The target is a DNA-binding transcriptional regulator of the HxlR family, from Bacillota.

Target sequence: MAKKKSEFENPYEEKCSIVYAMSLIGAKWKIPVLWHLAHYEILHYNELKRHLKGVTNTVLTRCLRELEQDSIVLRKSDGSVPPSVTYELTDLGKELIPALNGLYKWGDDHKTNASKI

Starting nanobody (VHH) binder, numbered sequentially like the target: EVQLLESGGGEVQPGGSLRLSCAASGFDVRFYGMSWYRQAPGKQREWVSIIQSFGSTDYAESVKGRFTISRDNAKNTLYLQMSSLRAEDTAVYYCARGPMTYIPNYSEDAMDYWGQGTLVTVKP

Predicted starting complex, target first:
Amino acid sequence: MAKKKSEFENPYEEKCSIVYAMSLIGAKWKIPVLWHLAHYEILHYNELKRHLKGVTNTVLTRCLRELEQDSIVLRKSDGSVPPSVTYELTDLGKELIPALNGLYKWGDDHKTNASKI
Amino acid sequence: EVQLLESGGGEVQPGGSLRLSCAASGFDVRFYGMSWYRQAPGKQREWVSIIQSFGSTDYAESVKGRFTISRDNAKNTLYLQMSSLRAEDTAVYYCARGPMTYIPNYSEDAMDYWGQGTLVTVKP
């Protein structure tokens, strides 16, 4: 989803693109969801939950709904009974992955260094 | 439907230069890790270079300082600029696609699509 309504007058938020990005993906489980969808490309709900150890159904369902509402994740249903539902990144969602790769590399470098101490 | 097509190979004198191209179709190169590999006659295929989706590059020690990997996202094309070529650089060069996620190790097993290769011959 593009920009919010223009009546919101917060100059700091408009000047700081990282705050905007965090408003979309800053909740605890959103980046892990994006990461796994980038890696596996298409996942069913239960496959995604299995990768995200510790997440509850309630939290994961809300996370995916919000990402879908923001046009970052695409949910597909085949209409079967019971429904076969998959999740994947939209093109907008894929545009976030290069930044997440940079963050991953930073974390990997510093996690390893910390454990050596 | 994913396809990779290498071009730009040929014969060159020692110390010469060539630029290899890899035209991609069926996906957008800017989102993926992209690599070059090479295989000399009678030898195993070896990694040459990688460019990650976020732009970070790395090179095999044998080519550092002589080869430059790059991409043109508008043309959906990966490049390998080769200079100061040596006889040992004679090989078939392949481009390969890795995942969208970061590849800390340059294993062939991480690559899911390969081009057909283009031959580079450095005359003795």

All structures and binding outcomes described here were predicted by computation, not measured.

## Mutant 1: S53I and M100Y

The first mutant modeled combined S53I in the binder's CDR2 loop with M100Y in CDR3, and it appeared to impair binding severely. S53 had touched target P98 and hydrogen-bonded to target N101, while M100 had rested against target A38, E41 and K94. The mutant could not be placed reliably, and either replacement could have been responsible. The starting sequence remained the working design.

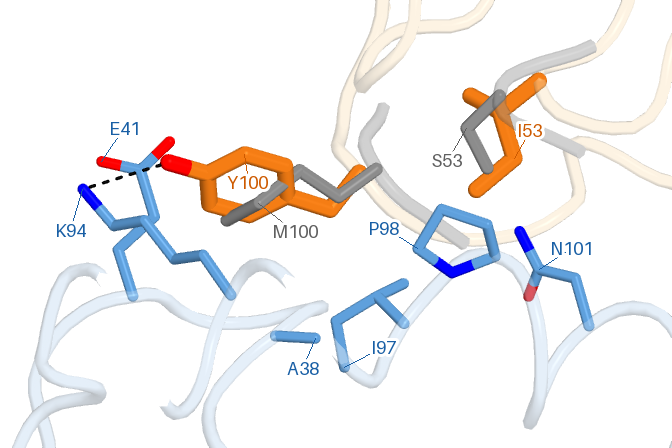
Binder S53I and M100Y near target A38, K94, P98 and N101, with old side chains gray, new ones orange and target residues blue. Here and below, any dashes link polar atoms that lie close in one sampled model; the text follows the consensus of the predictions, so the two can differ.

## Mutant 2: F54L

The predicted outcome of F54L, in CDR2, was no real change in binding. Phenylalanine had covered target P98, N101, G102 and K105, whereas leucine reached only P98. Elsewhere, binder Y32 settled against target E41, and binder Y102 lost contact with target K105. The ring's broad coverage therefore seemed dispensable, but leucine was not kept.

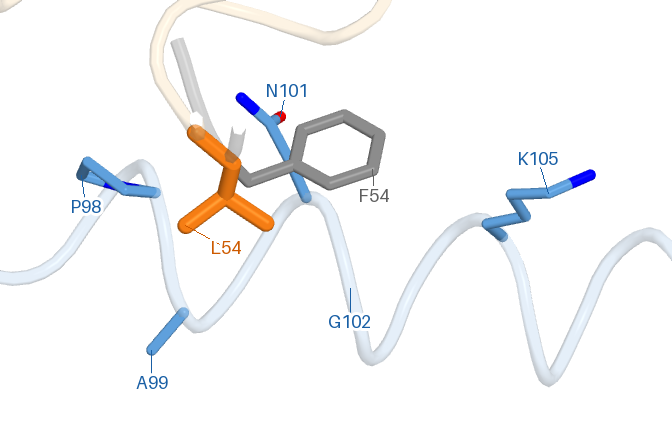
Binder F54L beside target P98, N101, G102 and K105.

## Mutant 3: S53G and T101E

Together, S53G in CDR2 and T101E in CDR3 strongly disfavored predicted binding, and both were dropped. Binder T101 had nestled against target W35, A38 and H39, hydrogen-bonding to the histidine. No dependable pose emerged for the mutant. Glycine removed the serine hydroxyl and glutamate may have been too long for the threonine's site, but their effects could not be separated.

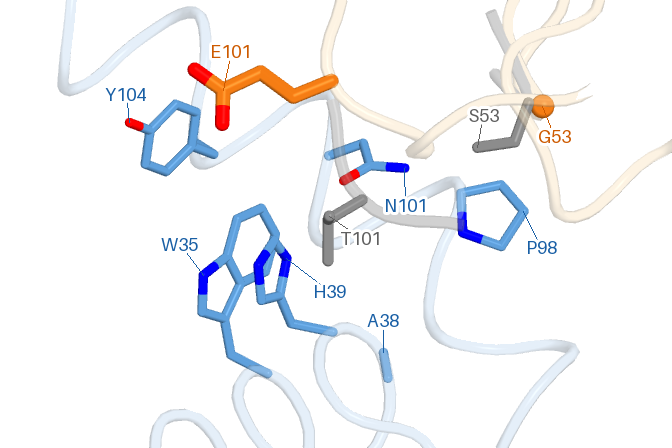
Binder S53G and T101E, laid onto the earlier design's pose, near target W35, H39, P98 and N101.

## Mutant 4: Y32N

In predicted binding, the Y32N mutant was essentially unchanged. This CDR1 tyrosine had only grazed target E41, and the shorter asparagine made no consistent target contact. Binder M100 also lost its contact with E41, suggesting that packing against this glutamate contributed little. The working design kept Y32.

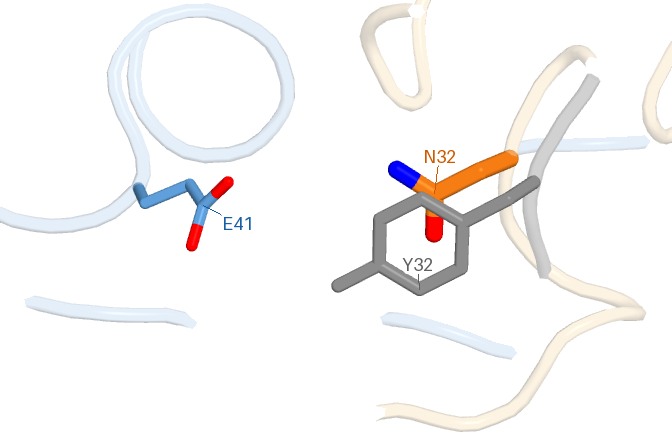
Binder Y32N shown with target E41.

## Mutant 5: M100I

Modeled next was M100I in CDR3, which appeared to impair binding and was discarded. Isoleucine retained the contacts with target A38 and K94 and the backbone hydrogen bond to target N101, but no longer reached E41. Binder F54 also lost contact with target P98. Since losing the E41 contact had been harmless with Y32N, a likelier explanation was that branched isoleucine seated the binder less well than flexible methionine.

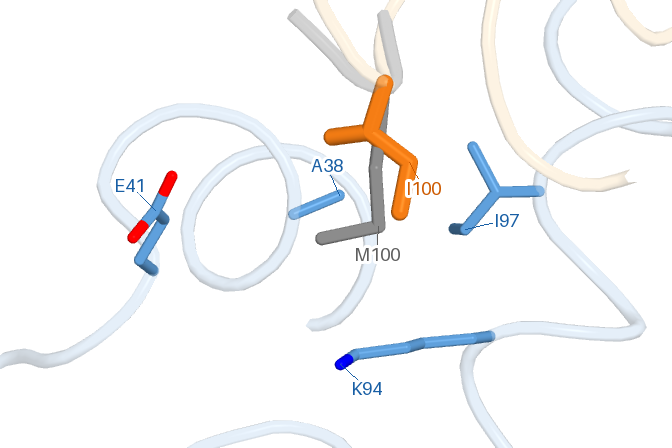
Binder M100I among target A38, E41, K94 and I97.

## Mutant 6: T101G

The computed outcome of T101G, in CDR3, was a large loss of binding, so threonine stayed. Glycine had no side chain to lay against target W35, A38 and H39 or to hydrogen-bond with the histidine, and the model found no convincing pose. As a lone replacement, it pointed to this position as an anchor, although added loop flexibility may also have mattered.

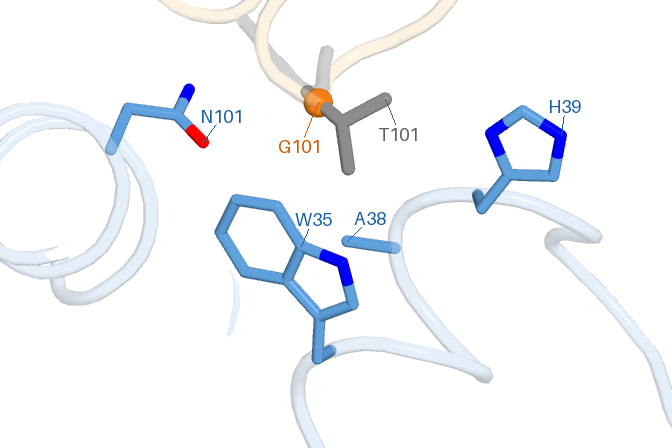
Binder T101G facing target W35, A38 and H39.

## Mutant 7: T101P

At the same position, T101P disfavored predicted binding, though less severely than glycine had, and was not retained. Proline offered some nonpolar surface for target W35 and A38, but it lacked a hydroxyl for target H39 and constrained the backbone. These were only chemical inferences, because the pose was too uncertain to reveal new contacts.

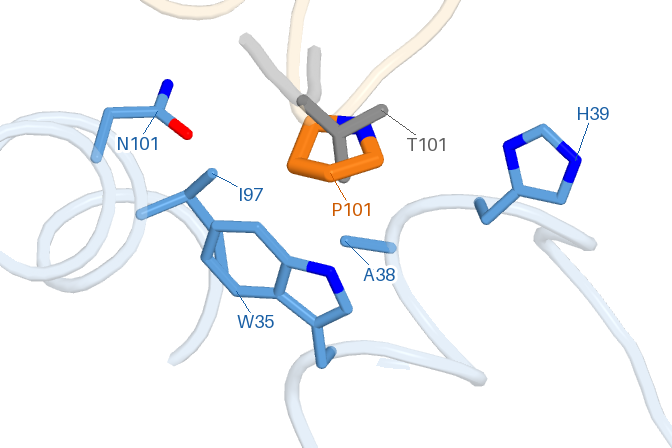
Binder T101P beside target W35, A38 and H39.

## Mutant 8: F54D

As for predicted binding, the F54D mutant was improved, and it became the working design. In CDR2, aspartate kept the contact with target P98 but gave up those with N101, G102 and K105, while binder Y32 gained packing against target E41. These contacts did not explain the gain, since leucine had produced much the same pattern. Attraction between the new negative charge and nearby target K105 was one plausible difference.

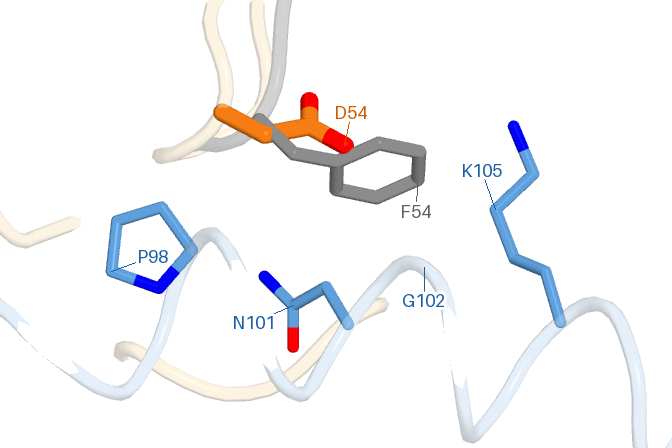
Binder F54D near target P98, N101, G102 and K105.

## Mutant 9: P99Q and M100W

This model paired P99Q with M100W in CDR3, and they appeared to weaken binding greatly. Binder P99 had leaned on target H39, and M100 on target A38, E41 and K94. No trustworthy pose remained. Losing proline's rigidity or forcing in a bulky tryptophan could each have disturbed the loop, and neither replacement was carried forward.

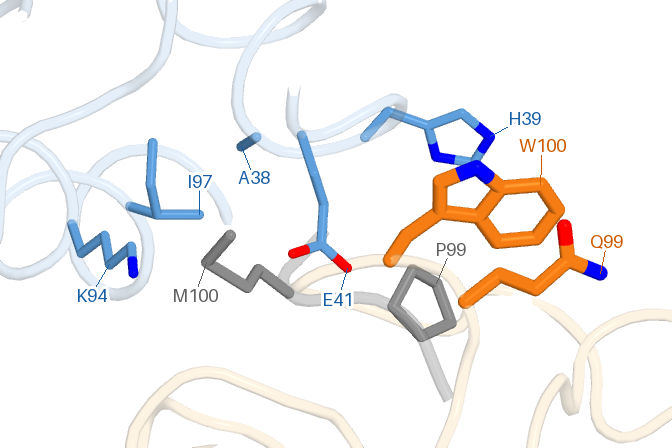
Binder P99Q and M100W, laid onto the earlier design's pose, near target A38, H39, E41 and K94.

## Mutant 10: F31Y and M100V

Combining F31Y in CDR1 with M100V in CDR3 produced a large predicted loss of binding, and the pair was set aside. Both original side chains had touched target K94, but the mutant's placement was unresolved. Valine branches near the backbone like isoleucine and may have fitted poorly for the same reason, although the hydroxyl added at binder position 31 could also have contributed.

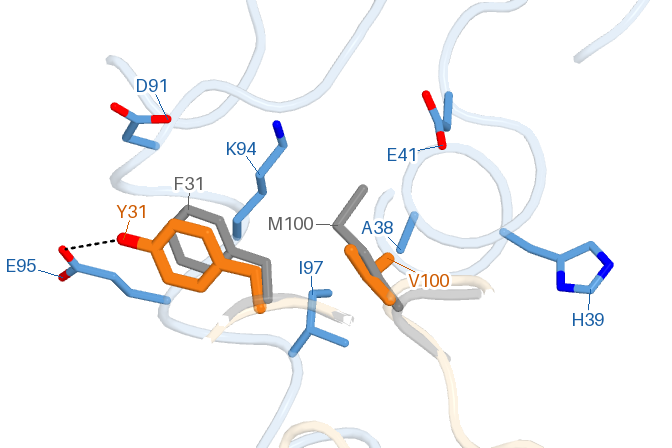
Binder F31Y and M100V near target A38, E41, D91 and K94.

## Mutant 11: T101P and D109E

Within CDR3, T101P with D109E disfavored modeled binding, leaving the working design unchanged. Proline preserved the packing against target W35, A38 and H39 but lost the hydrogen bond to H39, and the backbone of binder M100 lost its bond to target N101. Binder position 109 made no steady contact before or after. Together with the earlier result for T101P alone, this suggested that packing by itself was insufficient here.

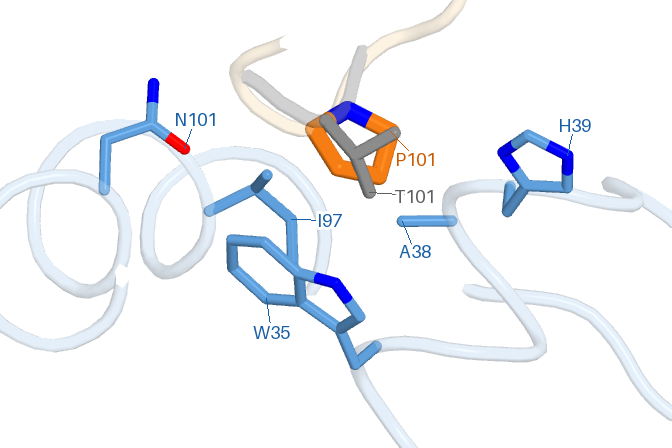
Binder T101P with target W35, A38, H39 and N101.

## Mutant 12: Y102T

In computed binding, the Y102T mutant was badly impaired, and it was rejected. This CDR3 tyrosine had lain along a target helix, touching N101, Y104 and K105, with its backbone hydrogen-bonded to N101. Threonine yielded no reliable pose, probably because so small a side chain could not replace the ring's broad surface.

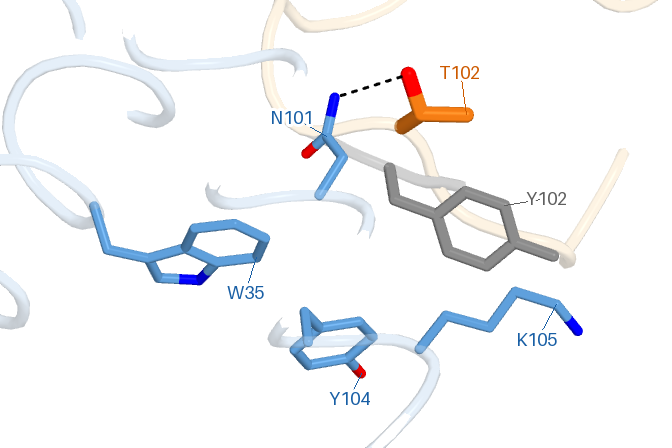
Binder Y102T near target W35, N101, Y104 and K105.

## Mutant 13: S53Q

The replacement modeled here was S53Q in CDR2, and it appeared to leave binding unaffected. Serine's hydrogen bond to target N101 gave way to glancing contacts with target P98 and N101, and binder D54 lost its packing against P98. That hydrogen bond thus seemed nonessential, but with nothing gained the working design kept serine.

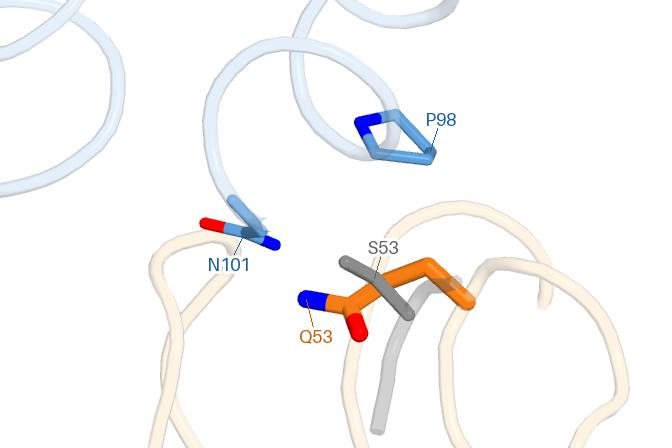
Binder S53Q beside target P98 and N101.

## Mutant 14: Y32H and T101D

The predicted outcome of Y32H in CDR1 with T101D in CDR3 was a gain in binding, and both entered the working design. Histidine only brushed target E41, where tyrosine had packed and hydrogen-bonded. Aspartate lost contact with target A38 but kept W35 and H39, including the hydrogen bond to H39.

The neighbors changed too. Binder M100 gained a backbone-to-backbone hydrogen bond with target A38, and binder Y102 reached target W35. Meanwhile, binder S53 and M100 lost their bonds to target N101, and M100 left E41. CDR3 may have settled more favorably against the helix carrying W35 and A38, but neither replacement could be credited alone.

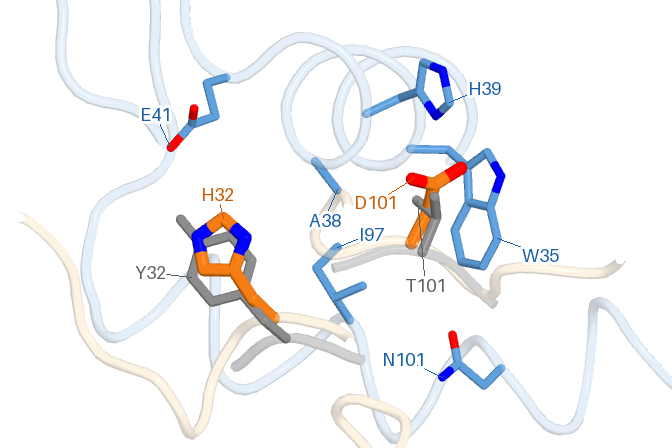
Binder Y32H and T101D near target W35, A38, H39 and E41.

## Mutant 15: H32R

In CDR1, H32R sharply disfavored predicted binding, so histidine stayed. H32 had made only slight contact with target E41, and arginine might have been expected to form a salt bridge there. Instead, no credible pose was found. The contacts did not explain this, though arginine's length or charge may have been hard to accommodate where tyrosine, asparagine and histidine had been tolerated.

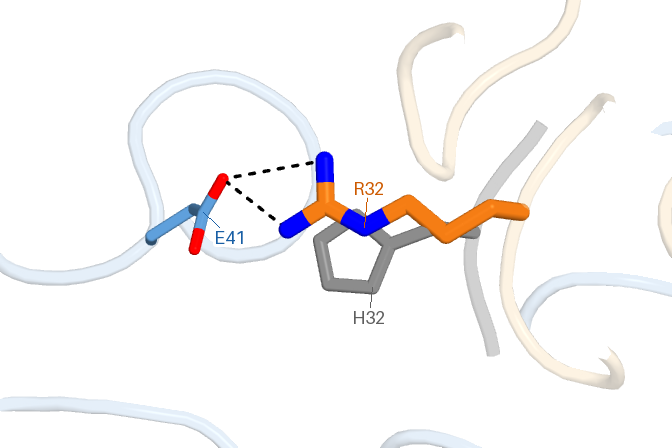
Binder H32R shown with target E41.

## Mutant 16: Y102D

For the CDR3 mutant Y102D, predicted binding was greatly impaired, and tyrosine was retained. By now Y102 had been touching target W35 as well as N101, Y104 and K105, whereas the aspartate mutant could not be positioned with confidence. Like the threonine result, this suggested that a small polar side chain could not fill the space between these target helices.

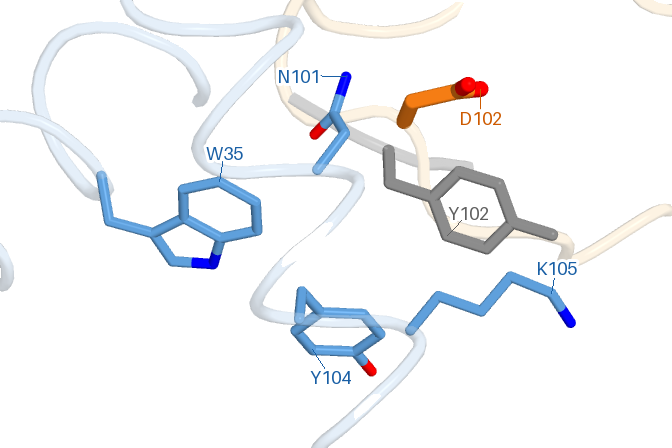
Binder Y102D among target W35, N101, Y104 and K105.

## Mutant 17: D101N

When D101N was modeled in CDR3, it appeared to enhance binding and was carried forward. Asparagine kept the packing against target W35 and H39 and the hydrogen bond to H39, regained target A38, and added a hydrogen bond to the backbone of W35. Binder S53 also recovered its bond to target N101. Asparagine is about the size of aspartate, but its amide can donate a hydrogen bond to a backbone carbonyl, which probably explained its advantage.

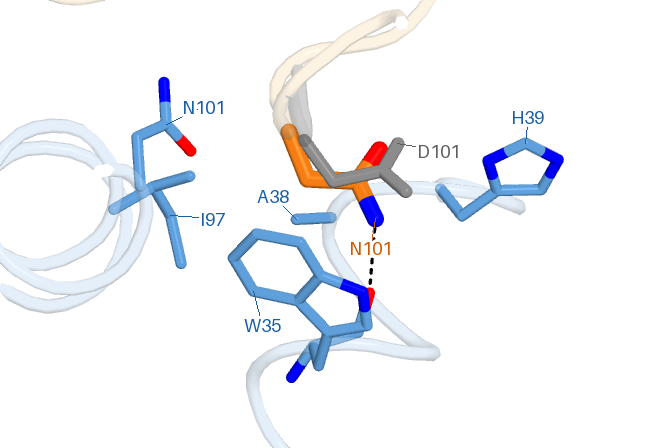
Binder D101N facing target W35, A38 and H39.

## Mutant 18: P99N and M100Q

The computed result of P99N with M100Q, both in CDR3, was a large loss of binding, and neither was adopted. Binder P99 had touched target H39, while M100 had packed against target A38 and K94 and bonded to the backbone of A38. The mutant had no well-defined pose. A looser loop, the loss of nonpolar surface, or both could have been responsible.

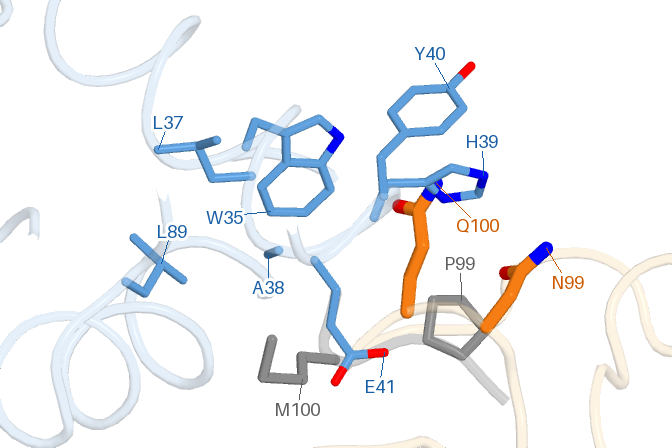
Binder P99N and M100Q, laid onto the earlier design's pose, near target A38, H39 and E41.

## The final design and what the target favors

The best design overall was mutant 17, carrying Y32H, F54D and T101N relative to the start. Its predicted binding was far better than that of the starting nanobody, although confidence in the modeled interface was moderate.

Final sequence: EVQLLESGGGEVQPGGSLRLSCAASGFDVRFHGMSWYRQAPGKQREWVSIIQSDGSTDYAESVKGRFTISRDNAKNTLYLQMSSLRAEDTAVYYCARGPMNYIPNYSEDAMDYWGQGTLVTVKP

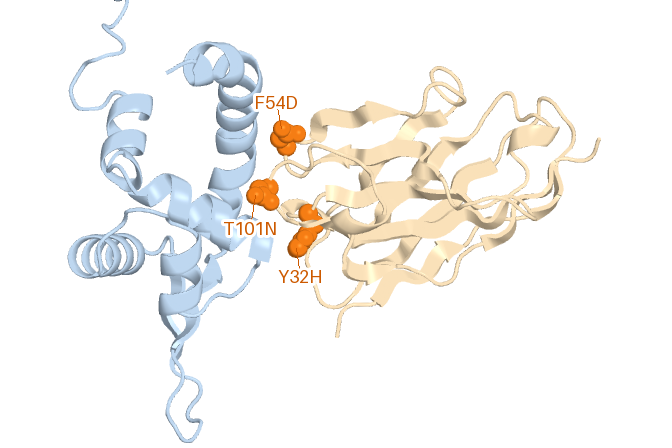
The whole final complex, with the target pale blue, the binder pale orange and the side chains that differ from the start as orange spheres.

The predictions favored an interface carried by binder positions 100 to 102. Position 100 did best with unbranched, nonpolar methionine against target A38 and K94. Position 101 called for a compact hydrogen-bonding side chain, preferably asparagine, which engaged both target H39 and the backbone of W35. Position 102 favored tyrosine's large ring, spanning target W35, N101, Y104 and K105.

Around this core, the predictions favored aspartate at binder position 54, which formed a salt bridge with target K105 in the final model. Binder F31 lay against target D91 and K94, binder P99 against target H39, and binder R97 paired with target E41, although none of these was varied alone. Binder positions 32 and 53 tolerated some change.

The predictions argued against glycine or proline at binder position 101, small polar residues at 102, arginine at 32 and isoleucine at 100. Every other replacement of M100 also fared poorly, though always alongside a second change, so keeping methionine was the choice they supported best.